# Tuning a minibinder against S-adenosylmethionine decarboxylase

The starting design is a helical minibinder of 76 residues that lays its second helix across a helix and an adjoining loop of bacterial S-adenosylmethionine decarboxylase proenzyme.

Target: MAEDVQHKHLIVRAEVSEPPKDKLDTKIWMMELIENIGMKLLKGPYAEYVTKEGNKGVTCVAIIETSHLAMHVWDEVDPALLQLDVYTCGPLDPQLVFSAMQVWKPVKIEWKFLDREYNLKQLDANPFPSPGGP

Starting design: GEEERFLADVIAQLDDEEYARLVFRGKKALRARGYDDSDFTVADYLEAAVEELRERGAKTVSEVVELLRELIREDR

Predicted complex (target, then binder):
Amino acid sequence: MAEDVQHKHLIVRAEVSEPPKDKLDTKIWMMELIENIGMKLLKGPYAEYVTKEGNKGVTCVAIIETSHLAMHVWDEVDPALLQLDVYTCGPLDPQLVFSAMQVWKPVKIEWKFLDREYNLKQLDANPFPSPGGP
Amino acid sequence: GEEERFLADVIAQLDDEEYARLVFRGKKALRARGYDDSDFTVADYLEAAVEELRERGAKTVSEVVELLRELIREDR
Repeated sequence: MAEDVQHKHLIVRAEVSEPPKDKLDTKIWMMELIENIGMKLLKGPYAEYVTKEGNKGVTCVAIIETSHLAMHVWDEVDPALLQLDVYTCGPLDPQLVFSAMQVWKPVKIEWKFLDREYNLKQLDANPFPSPGGP
Repeated sequence: GEEERFLADVIAQLDDEEYARLVFRGKKALRARGYDDSDFTVADYLEAAVEELRERGAKTVSEVVELLRELIREDR
């Protein structure tokens, strides 16, 4: 009998000092991540760079079998804000995602890891309360 | 040169998704050879990708494009 399908969702908020901006580079990064987490890319990735002042940044999304990834960057602030959703229908190791993000030189990563099959159960989290600094 | 024109002709037939997949294929091809990819350009990836497809037997521009499309479909 086949194992049950999983419903794992990693939600990431990061502050990065070297954010992605280029559409092609961002798509390549996402394809590499999809492969490394063991998923199959079905459509995309698709990327756009939003140019509206106050909301500038790259957005990249992909359809995978049978879930998705989505990333949004706001690069008008330093460090830039990066939001990343990784939703898989199988097992997911969050450390693979964090390792992939190191290319962007994160200074802060906040995350929650959910099992979404029932009750949106939180499996693990790093809700990061940090003392304010100068 | 002639290799640059061949590559340009291949690229001209691809949509954005196919182009990104070709680039990624080239990156993987160079990594399989043991190279650190910190020094490569997109052009290097494209050259490596086309070379790999030609080694699989695709000789003409049309054959390279069709082989790429076939490989994309097989990934499902």

Binder Phe24 rests against target Ile28, Met31 and Glu32. Binder Val23 also touches Ile28, while binder Tyr19 and Val42 cover target Leu24. Binder Lys27 and Arg31 form salt bridges with target Glu32, and binder Lys28 with target Glu35. At the target's loop, binder Glu17 hydrogen-bonds to the Gly44 backbone and binder Arg21 leans on Leu41.

All structures and binding effects here are computed predictions, not experimental findings. Each trial mutates the working design, the best one so far, and is compared with it.

## Trial 1: R21F + R76Q

R21F + R76Q is predicted to be severely damaging. The binder gives up two positive charges, one beside target Leu41 and one grazing target Lys40. The variant cannot be placed reliably, so there are no new contacts to explain the result.

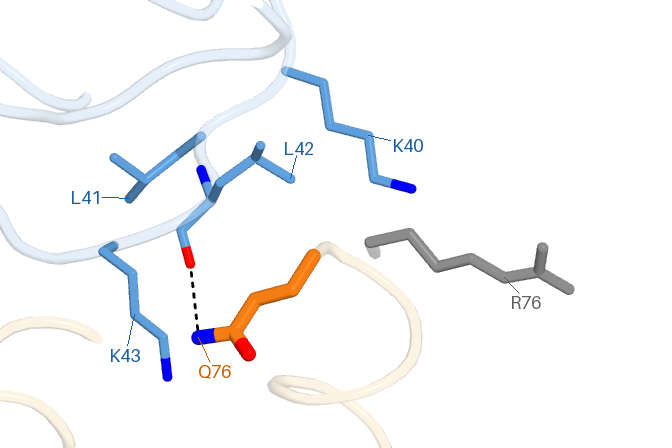
R76Q near target Lys40 to Lys43, with the old side chain gray, the new one orange and target residues blue. These views use one predicted model apiece and draw its polar contacts as dashes; some don't hold up in repeat predictions, and the text doesn't count them.

## Trial 2: E17D + R21Y

With E17D + R21Y, the modelled interaction gets much weaker. The shorter aspartate pairs with target Lys27 instead of bonding to Gly44, and the tyrosine leaves target Leu41, only brushing Met31. Binder Phe24 also loses target Ile28. Keeping the negative charge at position 17 apparently does not preserve its hold on the loop.

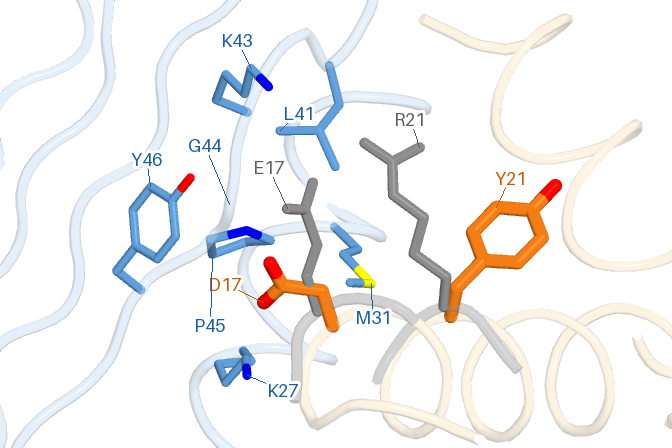
E17D + R21Y with target Lys27, Met31, Leu41 and Gly44.

## Trial 3: F24Y + R76Q

F24Y + R76Q is predicted to be tolerated, with no gain, and is not kept. Tyrosine retains the ring's contacts and adds a hydrogen bond to target Glu35, while binder Gln76 makes no lasting contact. This suggests that R21F was the main problem in trial 1.

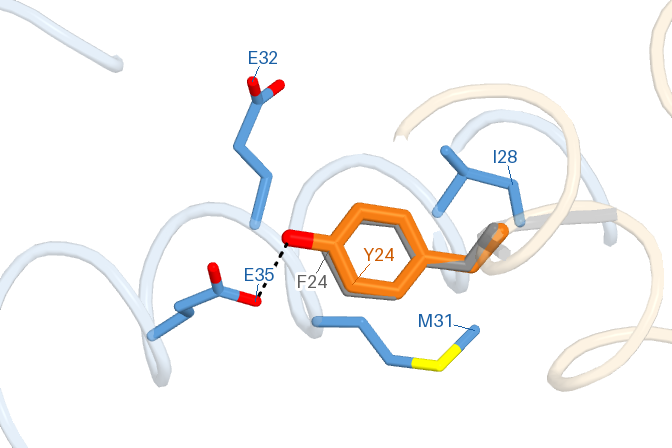
F24Y among target Ile28, Met31, Glu32 and Glu35.

## Trial 4: Y19F + R31Y

Y19F + R31Y is about level by the score, so the working design stays. Binder Phe19 still covers target Leu24 without the hydroxyl. Binder Tyr31 loses the salt bridge to target Glu32, which may be dispensable because binder Lys27 serves the same acid.

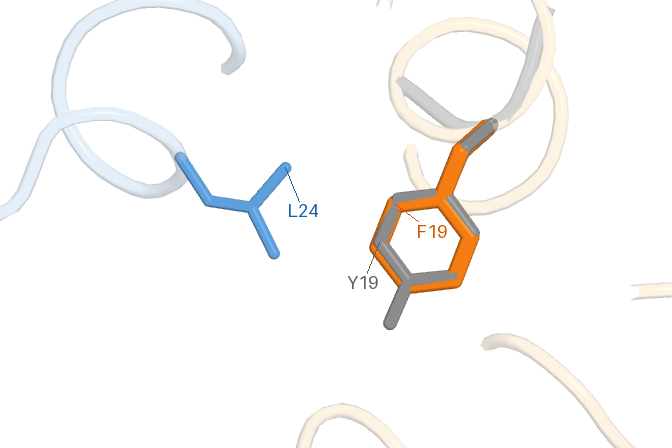
Y19F beside target Leu24.

## Trial 5: E17I + R31W

E17I + R31W is far inferior by the score. Isoleucine lies against target Gly44 and Tyr46, but its side chain cannot hydrogen-bond, and tryptophan drops the bridge to target Glu32. Since trial 4 tolerates losing that bridge, E17I is the likelier cause.

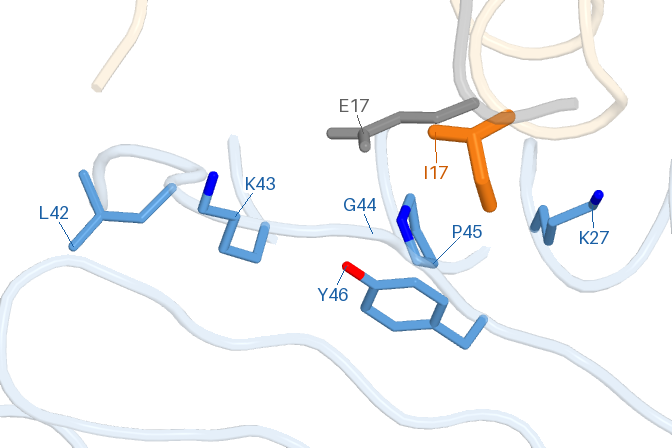
E17I with target Lys27 and Leu42 to Tyr46.

## Trial 6: A20S + A43E

A20S + A43E is predicted to be advantageous, and both mutations are carried forward. Binder Ala20 only grazed the target helix, whereas serine sits against target Lys27. Binder position 43 has no stable contact either way. Binder Asp16 now pairs with target Lys27, and binder Glu17 and Arg21 gain hydrogen bonds to target Tyr46 and the Leu42 backbone, respectively. The helix may be better seated, though neither mutation is tested alone.

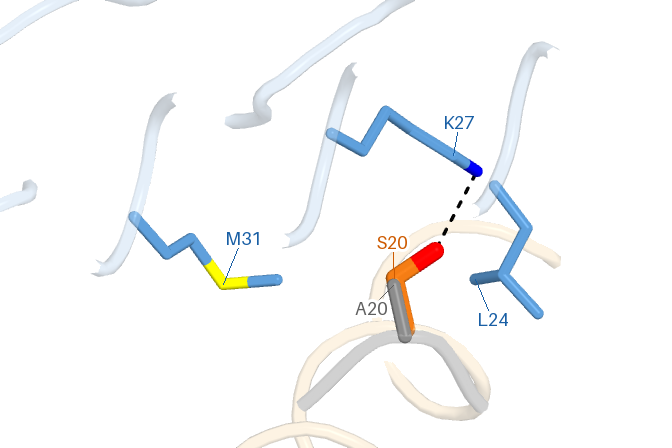
A20S near target Leu24, Lys27 and Met31.

## Trial 7: E17H + R76A

E17H + R76A makes the modelled interaction far weaker. Histidine keeps the bond to target Gly44 but loses the one to Tyr46. The target's Leu42 backbone also loses its bonds from binder Arg76 and Arg21. Either mutation could be loosening the grip on the loop.

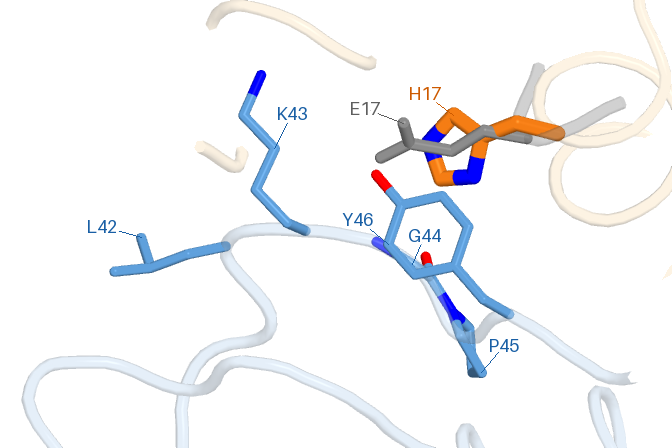
E17H beside target Leu42 to Tyr46.

## Trial 8: F24V + R76W

F24V + R76W is predicted to be highly damaging, and no dependable binding arrangement emerges. Valine is probably too small to span target Ile28, Met31 and Glu32 as the ring does, although the binder also loses an arginine that bonded to target Leu42.

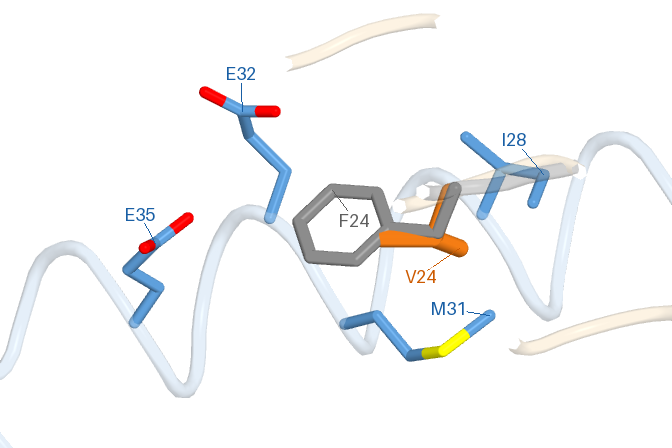
F24V laid onto the earlier design's pose, with target Ile28, Met31, Glu32 and Glu35.

## Trial 9: R21Y + E74R

R21Y + E74R is inferior by the score. Tyrosine again merely brushes target Met31, giving up Leu41 and the Leu42 backbone, and binder Ser20 comes off target Lys27. Binder position 74 has no lasting contact before or after, which points to the loss of the long, flexible Arg21.

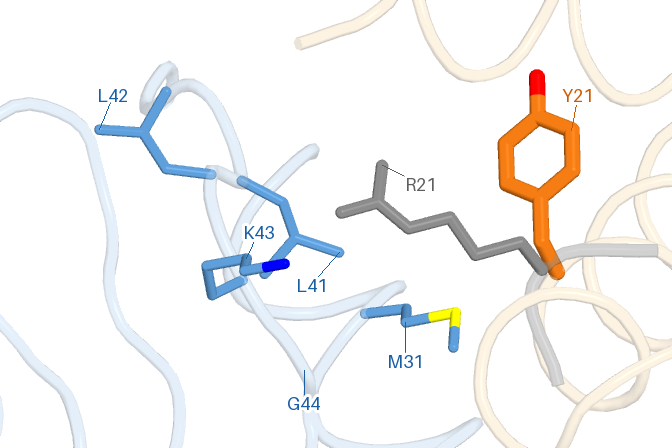
R21Y with target Met31 and Leu41 to Gly44.

## Trial 10: F24L + E74T

The modelled interaction gets much weaker with F24L + E74T, and the binder's placement becomes uncertain. Binder Glu74 had no stable target contact, so the likelier explanation is that leucine, though hydrophobic, cannot replace a flat ring.

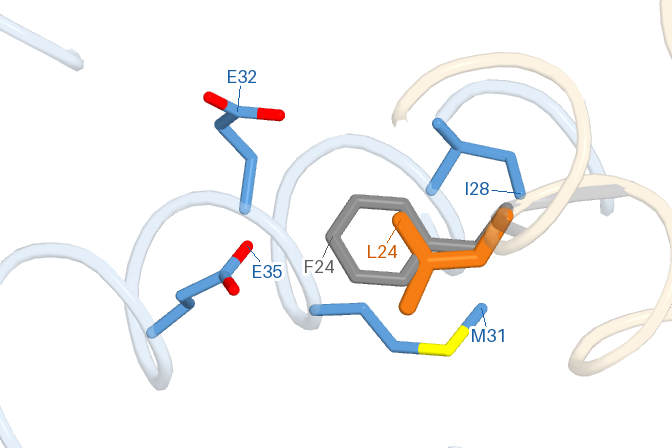
F24L overlaid on the earlier design's pose, with target Ile28, Met31, Glu32 and Glu35.

## Trial 11: R21E + E74N

R21E + E74N is predicted to be very damaging, leaving no trustworthy pose. One plausible reason is that glutamate cannot donate the hydrogen bond that binder Arg21 gave to the target's Leu42 backbone.

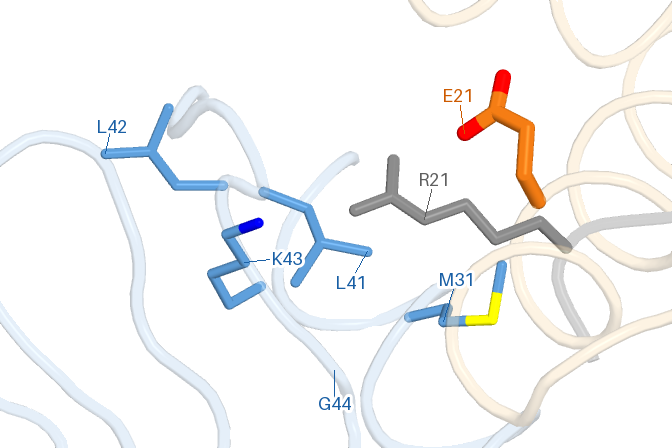
R21E near target Met31 and Leu41 to Gly44.

## Trial 12: E3R + D75G

E3R + D75G is superior by the score and becomes the working design. Binder position 3 makes no lasting contact, and Gly75 grazes target Lys40 and Leu41 as aspartate did. Elsewhere, binder Glu17 settles against target Tyr46 and binder Arg21 bonds to the target's Gly44 backbone. The benefit seems indirect, perhaps from a more flexible tail or less negative charge.

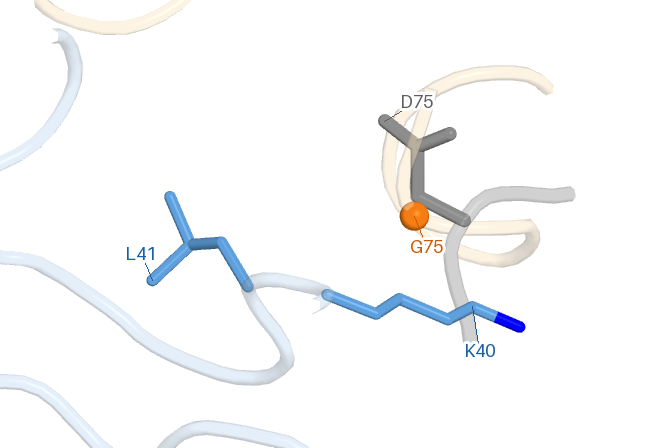
D75G beside target Lys40 and Leu41.

## Trial 13: R3A + E52D

R3A + E52D leaves the modelled interaction essentially unchanged and is not adopted. Neither position engages the target, before or after. Binder Arg3 itself therefore seems unnecessary, although removing the original glutamate could still have helped.

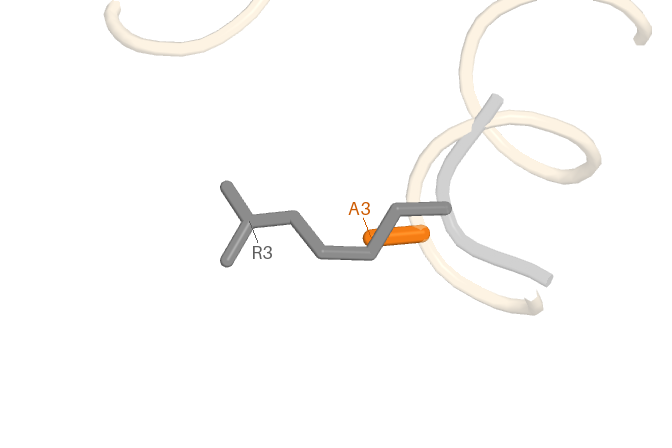
R3A, with no target residue close enough to be drawn.

## Trial 14: F24L + K28W

By the score, F24L + K28W is far inferior, and the complex cannot be modelled with confidence. The binder loses both its central ring and its salt bridge partner for target Glu35. The resemblance to trial 10 implicates F24L and leaves the effect of K28W unknown.

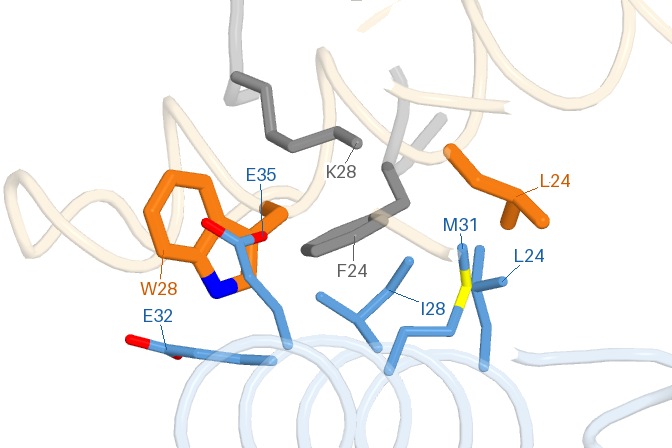
F24L + K28W laid onto target Leu24, Ile28, Met31, Glu32 and Glu35.

## Trial 15: K27R + G75D

K27R + G75D is predicted to be strongly damaging. The new arginine keeps the salt bridge to target Glu32. With aspartate restored, binder Arg76 bonds to target Leu42 again, close to the like charge of target Lys43, and the contacts gained in trial 12 disappear. This fits a role for Gly75, but harm from K27R cannot be excluded.

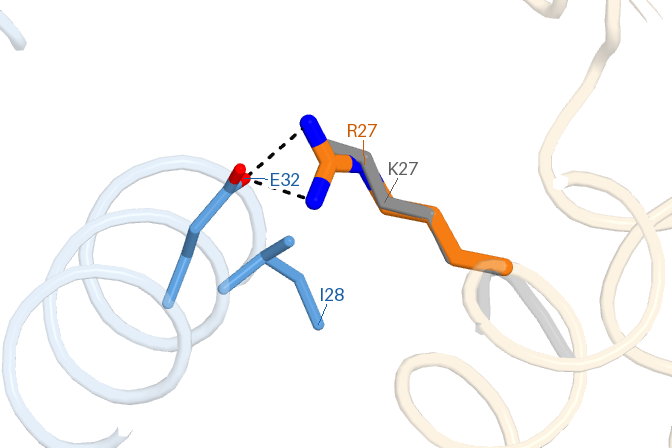
K27R beside target Ile28 and Glu32.

## Trial 16: E17V + R21F

With E17V + R21F, the modelled interaction gets far weaker. Valine touches target Gly44 and Tyr46 without hydrogen bonds, phenylalanine only skims target Met31, and the binder shifts. Nonpolar side chains seem a poor match for the loop's polar backbone.

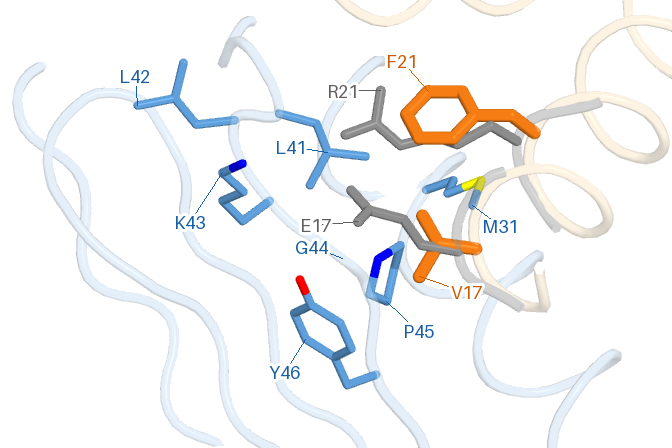
E17V + R21F with target Met31 and Leu41 to Tyr46.

## The final design

The best design comes from trial 12 and carries E3R + A20S + A43E + D75G. It is far superior to the start by the score, and its interface is predicted with confidence.

Final design: GERERFLADVIAQLDDEEYSRLVFRGKKALRARGYDDSDFTVEDYLEAAVEELRERGAKTVSEVVELLRELIREGR

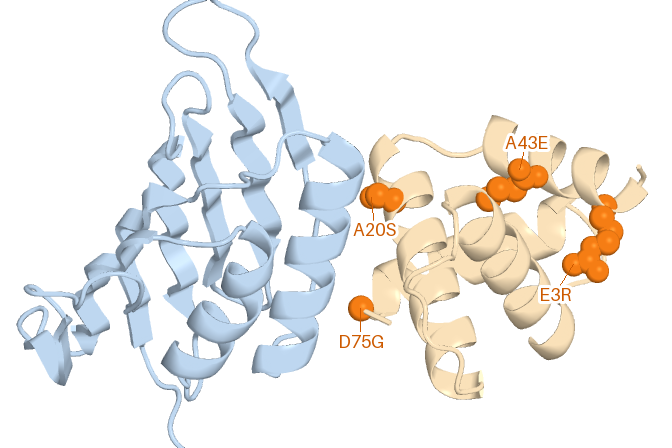
The final complex, with the target pale blue, the binder pale orange and side chains that differ from the start as orange spheres.

## What this target wants

The predictions favor an aromatic ring at binder position 24, against target Ile28, Met31 and Glu32. Phenylalanine and tyrosine both fit, while every variant with leucine or valine loses a reliable pose. Around it, the final design keeps hydrophobic contacts to target Leu24 and Ile28 and positive charges facing target Glu32 and Glu35, though binder Arg31 appears replaceable.

At the loop, they favor binder Glu17, which reaches both target Gly44 and Tyr46, and binder Arg21, which lies on target Leu41 while bonding to the backbone. Every variant replacing either fares worse, although always alongside a second mutation.

Binder Ser20 against target Lys27 and Gly75 in the tail each accompany a predicted gain, without being isolated as its cause. The models thus favor small adjustments around the main contacts, and argue against removing the ring at position 24 or replacing the long polar side chains at 17 and 21.